# Tuning a nanobody against GreB

Our target is transcription elongation factor GreB from Yersinia pestis: MAKSNYITREGWQALDRELHYLWREERPVVTQAVSEAAAMGDRSENAEYIYGKKRLREIDRRVRFLAKRLEVLKIVDPDPRQEGKVFFGAWVRVENEQEEQRIFRLVGPDEFDPAKKWISIDSPVARALIGKQVDDEVTVQTPNGEATYWILEIRYRPFDEDRPFNEDIDN

Our starting nanobody, numbered sequentially along its chain: EVQLVESGGGLVQPGGSLRLSCAASGFINEFSAFSWVRQAPGKGLEWVATISLIDGSTDYVDSVKGRFTISRDNAKKSLYLQMNSLRAEDTAVYYCAKGFVLDPPGDFDYRGQGTLVTVSS

Folding the sequences together gives this model.
């Protein structure tokens, strides 16, 4: 399946900051270091030259990717018509078969973060949640087998960080 | 999605002038380079001119230096090619193209449909 072009505004801004940091800050420093190393002697045996050239290639590859990706990414902001249903950018509280509650945030493939429970809109869990509403049951095929979730709450802003203690323990 | 639409082509006599326009739409960031490329009848694509969005620098193929000027209008999202002292060998379909600032001149990700320039008596 093709990679979605949807991204949150904050995700787009984070990629844009990385692009400009690499271009304005890191690339000039690495370029200068390579130039200085090249002037000092045999390039094939100069560790600073070899490392610097490698880093410069990595930077240029990332800058090219980010510049082109940012041109095709589509920022999706919350829309009042989405209230009550799961769409892109939603924060969703679910409960599994063991009565363990979890929070997922549905985001773009360029910004997902497993540690924050931000899942890609292209993921099996997100695909199962799209279009659903509170009290709906979804069943998802995972690498560990079938998982069932019930949707408890949907919003288009973060949940409060002071949620009940027992609900946080099983993250 | 980036879209490029050329206009301004036509029939002109040797020694005449023509200004080509390219309207760009979609998200375009400053790491872009815009080029004019052309294809004469029966020949491959030839790079003509490039302008970098990040610093405004320009470059031209030797055969058009001093005669052609590439420019842009940020407010209108438009790219131009002013062509003076036209010669028969300038006859071609001219394309507006968009690429990346670190790629070689004339490399592109997007190209328009082209506009025909005919230089003939």
């Amino acid at each position: 399946m093709a990679k979605s072009n949807y991204i949150t505004r904050e995700g787009w801004q984070a990629l844009d900051r990385e692009l400009h940091y690499l271009w304005r800050e890191e690339r000039p420093v690495v370029t200068q270091a390579v130039s200085e190393a090249a002037a000092m002697g045999d390039r094939s045996e100069n560790a600073e030259y070899i490392y610097g050239k490698k880093r410069l290639r990595e930077i240029d590859r990332r800058v090219r990717f980010l510049a082109k990706r940012l041109e095709v990414l589509k920022i999706v902001d919350p829309d009042p018509r989405q209230e009550g249903k799961v769409f892109f950018g939603a924060w969703v509280r679910v409960e599994n078969e063991q009565e363990e509650q979890r929070i997922f945030r549905l985001v773009g493939p360029d910004e997902f973060d497993p540690a924050k429970k931000w899942i890609s809109i292209d993921s099996p869990v997100a695909r199962a949640l799209i279009g659903k509403q509170v009290d709906d049951e979804v069943t998802v095929q995972t690498p560990n087998g079938e998982a069932t979730y019930w949707i408890l709450e949907i919003r288009y802003r973060p949940f409060d960080e002071d949620r009940p203690f027992n609900e946080d323990i099983d993250n | 999605e980036v879209q490029l639409v050329e206009s301004g082509g036509g029939l002109v006599q040797p020694g005449g002038s023509l200004r080509l326009s390219c309207a760009a739409s979609g998200f375009i960031n400053e790491f872009s380079a815009f080029s004019w490329v052309r294809q004469a009848p029966g020949k491959g694509l030839e790079w003509v001119a490039t302008i970098s969005l990040i610093d405004g620098s320009t470059d031209y193929v030797d055969s058009v230096k001093g005669r052609f000027t590439i420019s842009r209008d940020n407010a209108k999202k438009s790219l131009y090619l002013q062509m003076n002292s036209l010669r028969a060998e300038d006859t071609a379909v001219y394309y507006c193209a968009k690429g990346f600032v670190l790629d070689p001149p004339g490399d592109f990700d997007y190209r328009g449909q082209g506009t025909l320039v005919t230089v003939s008596s």

Every structure and binding outcome here is computed, with nothing measured in the lab.

## CDR1 beside the target's helices

We begin with Glu30→Leu in the binder's CDR1. Set against the parent sequence, meaning our best design so far, this mutant is predicted to bind less well. Both side chains only graze the target's His20, so direct contacts explain little. Binder Asn29 gains a hydrogen bond to target Glu71, but binder Phe31 and Phe100 both leave target Ala67, which suggests a shift in the fit. We keep glutamate.

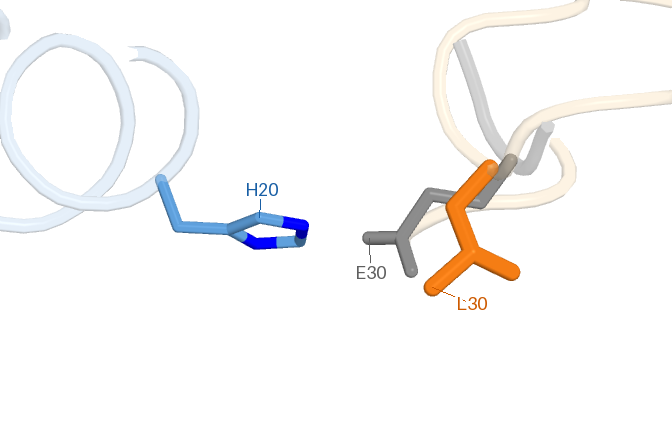
Binder Glu30→Leu near target His20, with the old side chain gray, the new one orange and the target blue. Throughout, dashed lines are the polar contacts of just the one model drawn; a bond that most other predictions lack is treated as absent in the text.

Next door, Asn29→Phe is computed to be unfavorable for binding. The asparagine hydrogen-bonds to the backbone of target Ala67, which a phenyl ring cannot do. The mutant has no reliable placement on GreB, so we cannot tell whether that is the cause.

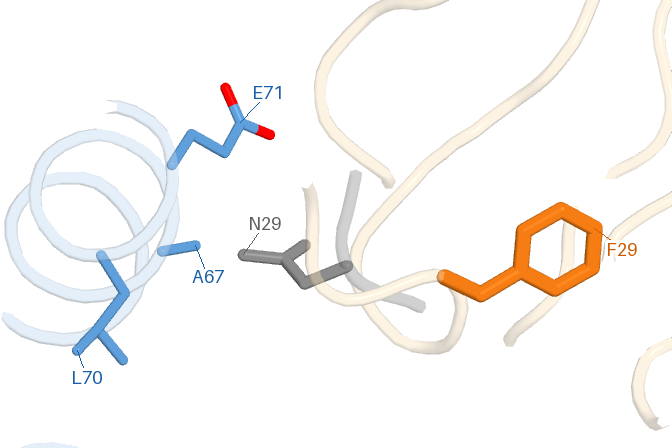
Binder Asn29→Phe with target Ala67, Leu70 and Glu71.

When we assess Asn29→Gln, the modelled binder performs like the parent sequence. The bond to target Ala67 goes, but glutamine rests against Ala67 and Glu71 and makes a backbone hydrogen bond to the latter. Binder Glu30 also gains a hydrogen bond to target His20, while binder Phe100 leaves Ala67. The exchanges plausibly cancel, and asparagine stays.

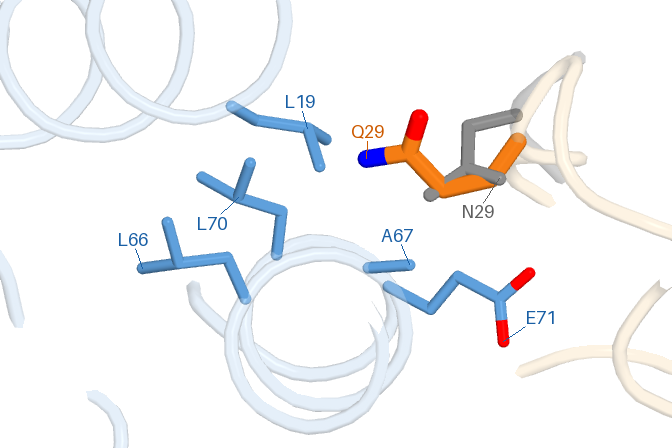
Binder Asn29→Gln with target Leu19, Leu66, Ala67, Leu70 and Glu71.

## CDR3 along target residues 60 to 68

Moving to CDR3, we can label Phe100→Pro as affinity-reducing in the prediction. The phenylalanine lies across target Val63, Arg64, Ala67 and Lys68. Proline offers less surface and restricts the backbone. Either could matter, but the mutant's position is too uncertain to say.

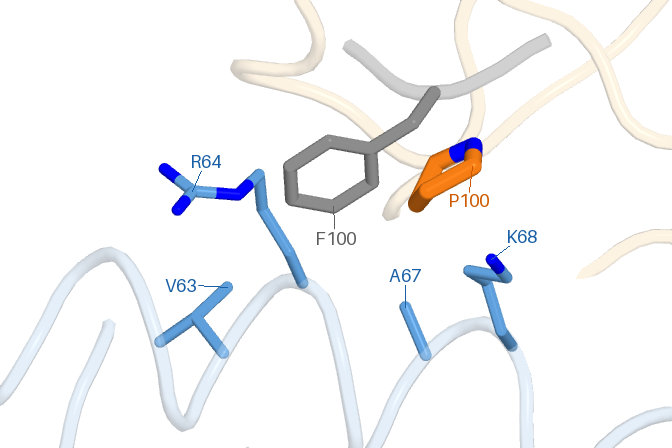
Binder Phe100→Pro with target Val63, Arg64, Ala67 and Lys68.

Together, Leu102→Gln and Asp103→Trp are expected to make a far looser binder than the parent sequence. Leucine sits against target Trp23 and Asp60, while aspartate forms salt bridges with target Arg64 and Lys68. We remove a hydrophobic side chain and a complementary charge at once, and no dependable complex emerges, so we cannot divide the blame.

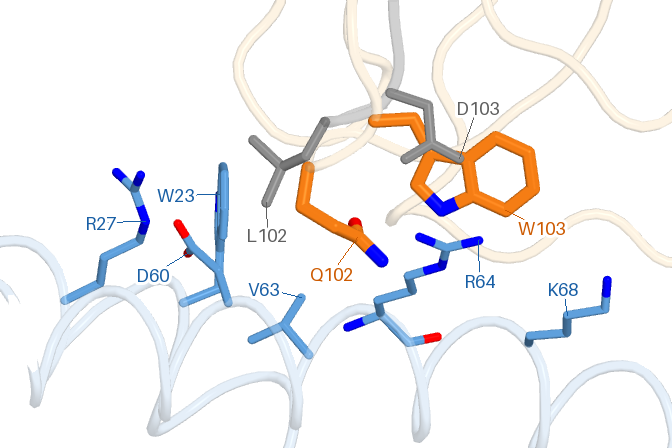
Binder Leu102→Gln and Asp103→Trp with target Trp23, Asp60, Arg64 and Lys68.

Phe100→Ile seems to help predicted binding. Isoleucine keeps the contacts with target Arg64, Ala67 and Lys68 and gives up Val63. Binder Leu102 now reaches that valine and target Arg27, and binder Asn29 gains a hydrogen bond to target Glu71. Perhaps a smaller, branched hydrophobe lets its neighbors settle while still covering the helix. This mutant becomes the parent sequence.

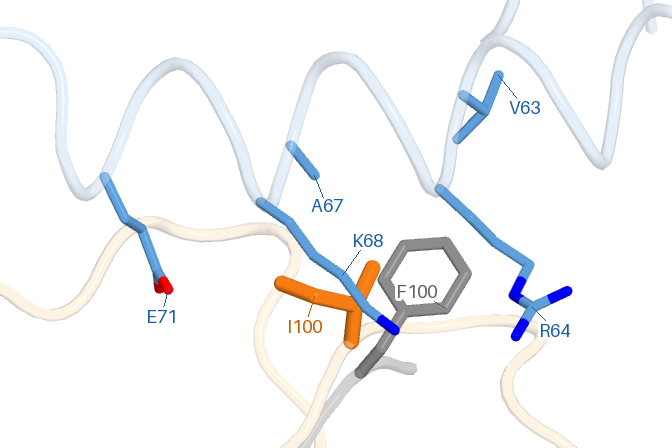
Binder Phe100→Ile with target Val63, Arg64, Ala67 and Lys68.

## Around target Trp23 and Lys68

We set Phe31→Gln, in CDR1, against that new parent sequence, and its computed binding is inferior. Phenylalanine touches target Leu19, His20, Trp23 and Ala67, whereas glutamine keeps only Leu19 and Trp23. Binder Val2 and Phe27 gain contacts, but binder Ser32, Val101 and Leu102 lose some. A polar amide may be a poor cover for this largely nonpolar patch.

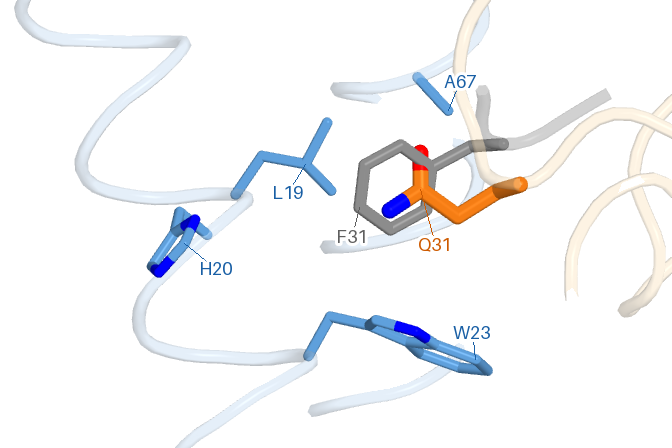
Binder Phe31→Gln with target Leu19, His20, Trp23 and Ala67.

Leu102→Gly is predicted to be strongly unfavorable for binding. By now this CDR3 leucine nestles among target Trp23, Arg27, Asp60, Val63 and Arg64. Glycine has no side chain to fill that space and makes a loop more flexible. The mutant cannot be placed with confidence, but lost packing is a reasonable inference.

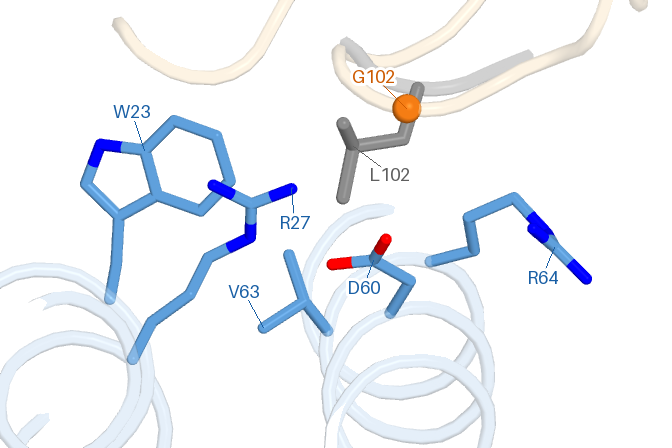
Binder Leu102→Gly with target Trp23, Arg27, Asp60, Val63 and Arg64.

With Asp109→Glu, further along CDR3, the modelled binder performs much like the parent sequence. Aspartate forms a salt bridge with target Lys68, while the longer glutamate loses it and lies near the like charge of target Glu71. Binder Glu30 gains packing, and binder Val101 and Leu102 lose some. You might expect a penalty, and the contacts do not explain its absence. We keep aspartate.

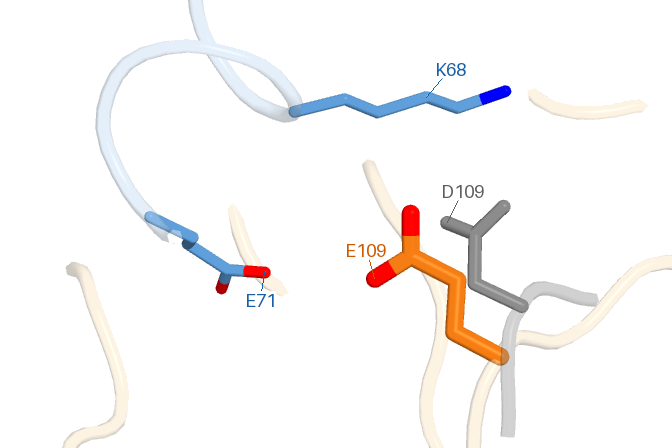
Binder Asp109→Glu with target Lys68 and Glu71.

The prediction for Phe31→Tyr reads affinity-neutral. Tyrosine holds target Leu19 and Trp23 and lets go of His20 and Ala67, just as glutamine does. Since only glutamine carries a penalty, the aromatic ring may matter more than those particular contacts. The parent sequence is unchanged.

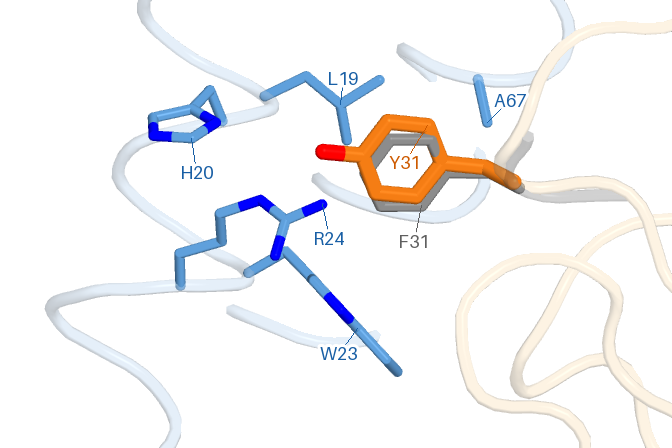
Binder Phe31→Tyr with target Leu19, His20, Trp23 and Ala67.

Now take Phe31→Trp with Val101→Phe, a pair expected to make a tighter binder. Tryptophan spreads a larger ring over the same target residues, Leu19, His20, Trp23 and Ala67. Phe101 keeps valine's contact with target Trp23 and adds Val63. Binder Asp107 gains a salt bridge to target Arg64, although binder Asn29 loses its hydrogen bonds. Fuller coverage around Trp23 may explain the gain, but this mutant alone cannot apportion it. We carry both mutations forward.

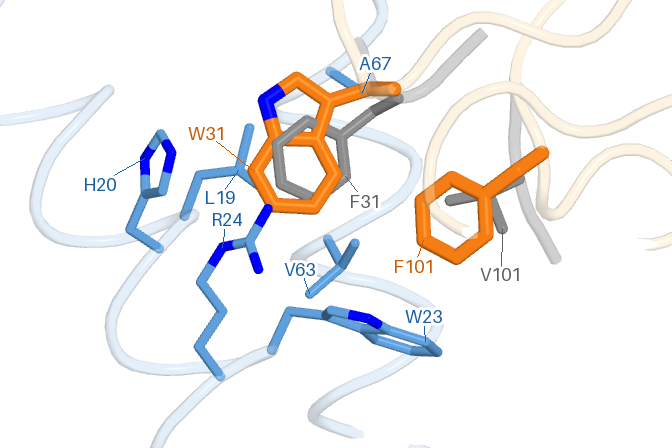
Binder Phe31→Trp and Val101→Phe with target Leu19, His20, Trp23, Val63 and Ala67.

## CDR2 and its neighboring loops

Phe27→Lys in CDR1, combined with Ile54→Tyr in CDR2, seems to hurt computed binding. Phenylalanine leans on target Glu71, while lysine merely brushes Leu70, Glu71 and Leu73. Tyrosine preserves isoleucine's packing against target Trp23 and adds a hydrogen bond to it, but binder Ile100 leaves target Arg64. Lost packing may outweigh the new bond, and we keep neither mutation.

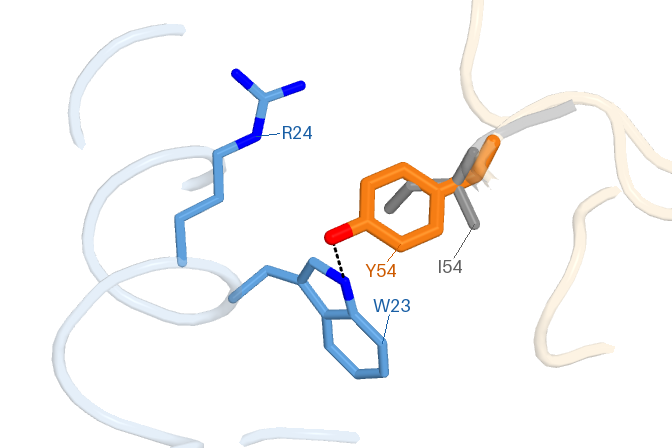
Binder Ile54→Tyr with target Trp23 and Arg24.

We compare Ser52→Arg, also in CDR2, with the parent sequence, and its predicted binding is superior. Neither serine nor arginine makes a lasting contact with GreB, so the contacts offer no explanation. An effect on loop shape is possible, though only a guess. Arg52 joins the parent sequence.

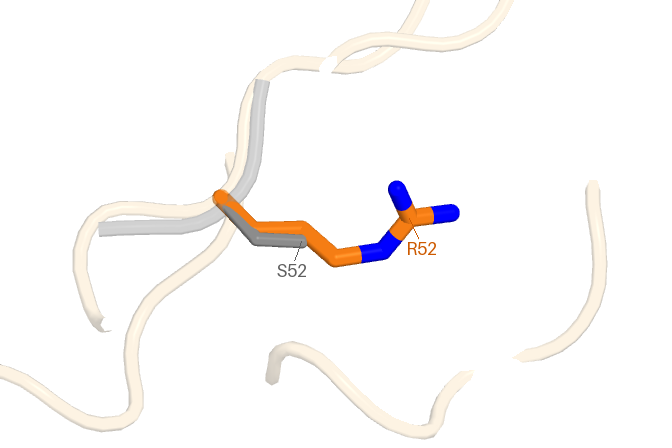
Binder Ser52→Arg, with no target residue close enough to draw.

Trp31→Gln together with Lys98→Asn is computed to be highly unfavorable. We remove both the ring that covers the target's Leu19 and Trp23 patch and the CDR3 charge that pairs with target Glu71. Neutral amides are unlikely to replace either, but with paired mutations and no trustworthy structure, we cannot separate their costs.

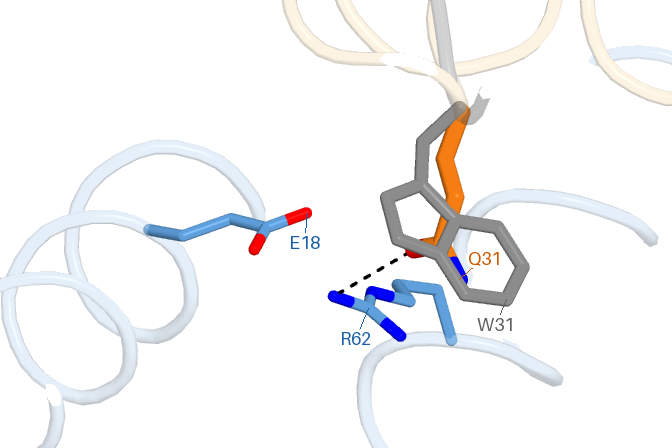
Binder Trp31→Gln, with the old binder laid onto the new pose and target Glu18 and Arg62 drawn.

On assessing Ile100→Arg, we find that the modelled binder falls far short of the parent sequence. Isoleucine lies against target Ala67, flanked by Arg64 and Lys68. Arginine would bring positive charge between those positive residues, so repulsion is plausible, although the mutant's placement is unresolved. Isoleucine stays.

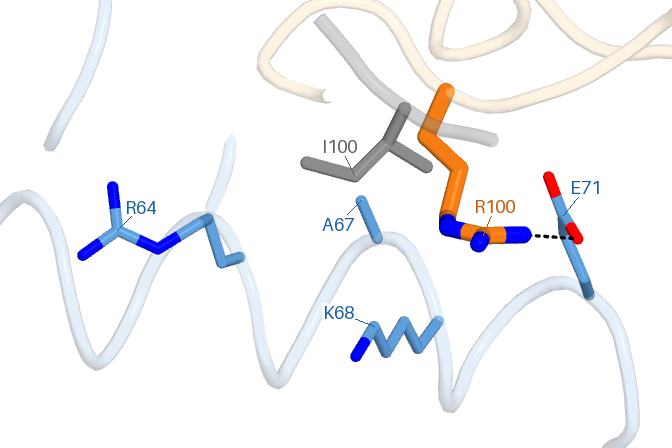
Binder Ile100→Arg with target Arg64, Ala67, Lys68 and Glu71.

## The target helix from Leu19 to Arg24

Back in CDR1, Trp31→Tyr is classed as reducing predicted affinity. Of tryptophan's target partners, Leu19, His20, Trp23 and Ala67, tyrosine retains only Leu19, and binder Glu30 loses its hydrogen bond to His20. Notice that tyrosine matches phenylalanine in the earlier parent sequence, yet apparently covers too little to replace tryptophan here.

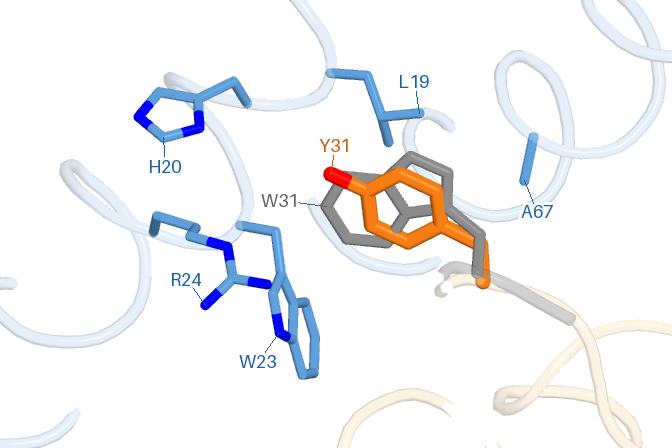
Binder Trp31→Tyr with target Leu19, His20, Trp23 and Ala67.

Glu30→Leu paired with Ile54→Tyr is expected to give a much looser binder. In this parent sequence, glutamate hydrogen-bonds to target His20 and forms a salt bridge with Arg24, whereas leucine only skims Arg24. Tyrosine again bonds to target Trp23, and binder Ser32 gains a hydrogen bond to target Glu71, but binder Asp107 loses its salt bridge. Leu30 is a suspect because it also fares worse alone in the starting design, though Tyr54 may contribute.

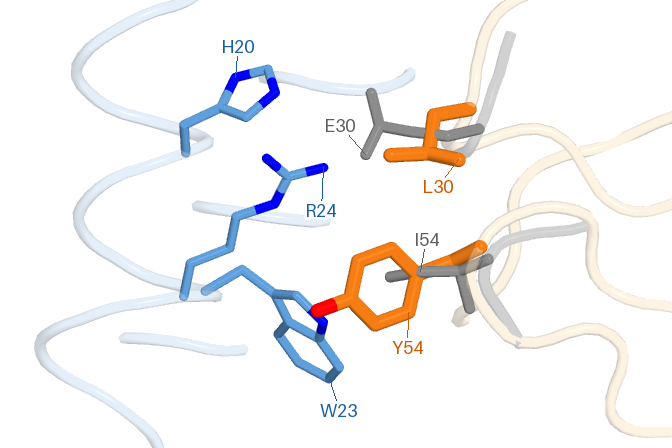
Binder Glu30→Leu and Ile54→Tyr with target His20, Trp23 and Arg24.

Trp31→Phe with Ile54→Ala seems to hurt modelled binding severely. Phenylalanine keeps tryptophan's partners and even adds target Val63, but the short alanine loses isoleucine's hold on target Trp23. Despite gains at binder Phe27 and Asn29, binder Glu30 loses its bond to target His20, Phe101 leaves target Val63, and Leu102 leaves target Trp23. The packing around that tryptophan appears to loosen, and we keep neither mutation.

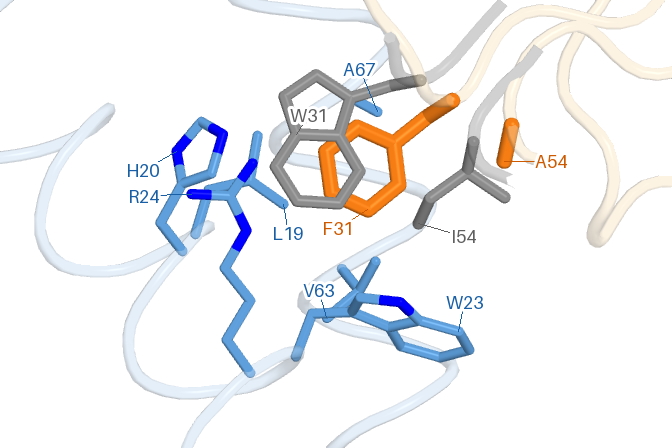
Binder Trp31→Phe and Ile54→Ala with target Leu19, His20, Trp23, Val63 and Ala67.

Set Trp31→Phe alone against the parent sequence, and its predicted binding is far inferior, so a large loss does not require Ala54. The ring still touches target Leu19, His20, Trp23 and Ala67. However, binder Glu30 loses its bond to His20, and binder Leu102 comes away from target Trp23 and Val63. We can infer that, with Phe101 and Arg52 present, tryptophan helps hold the surrounding contacts in place.

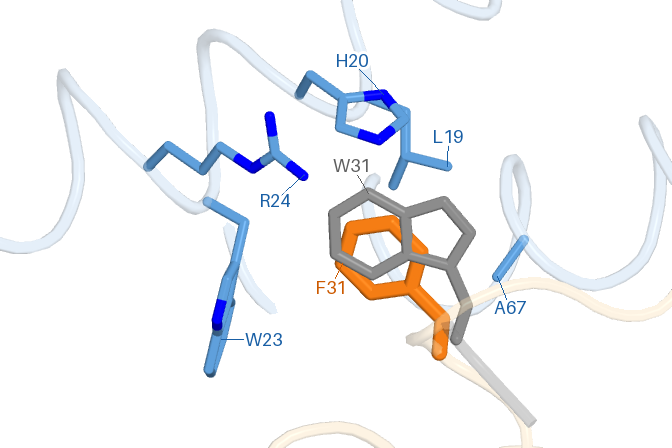
Binder Trp31→Phe with target Leu19, His20, Trp23, Arg24 and Ala67.

## The whole interface

Our best design carries Phe31→Trp, Ser52→Arg, Phe100→Ile and Val101→Phe. It is predicted to bind far better than the start, with moderate confidence in the modelled interface.

Here is its sequence: EVQLVESGGGLVQPGGSLRLSCAASGFINEWSAFSWVRQAPGKGLEWVATIRLIDGSTDYVDSVKGRFTISRDNAKKSLYLQMNSLRAEDTAVYYCAKGIFLDPPGDFDYRGQGTLVTVSS

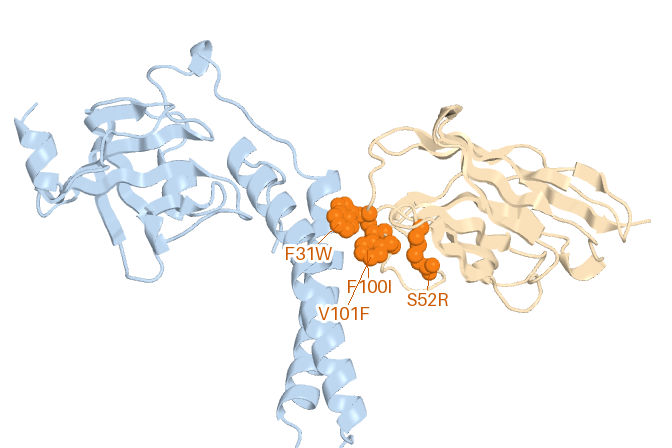
The final complex, with GreB pale blue, the binder pale orange and side chains that differ from the start as orange spheres.

So what does GreB want from a binder? The predictions favor hydrophobic cover around target Trp23, supplied by tryptophan at binder position 31 and leucine at 102. Binder Ile54 and Phe101 join them, though neither is tested alone. At binder position 100, they favor a branched hydrophobe against target Ala67. They also favor arginine at 52, for reasons the contacts do not reveal.

Around that core, the favored design pairs opposite charges: binder Glu30 with target Arg24, binder Lys98 with target Glu71, and binder Asp103, Asp107 and Asp109 with the target's Arg64 and Lys68 patch. There is room for glutamine at binder position 29 and glutamate at 109.

In the binder, the predictions argue against shrinking Trp31, stripping the side chain from 102, or placing proline or arginine at 100, phenylalanine at 29 or leucine at 30. Losing the charge at 98 or 103 also looks risky, as does lysine at 27 or tyrosine at 54, though we see those only in paired mutations.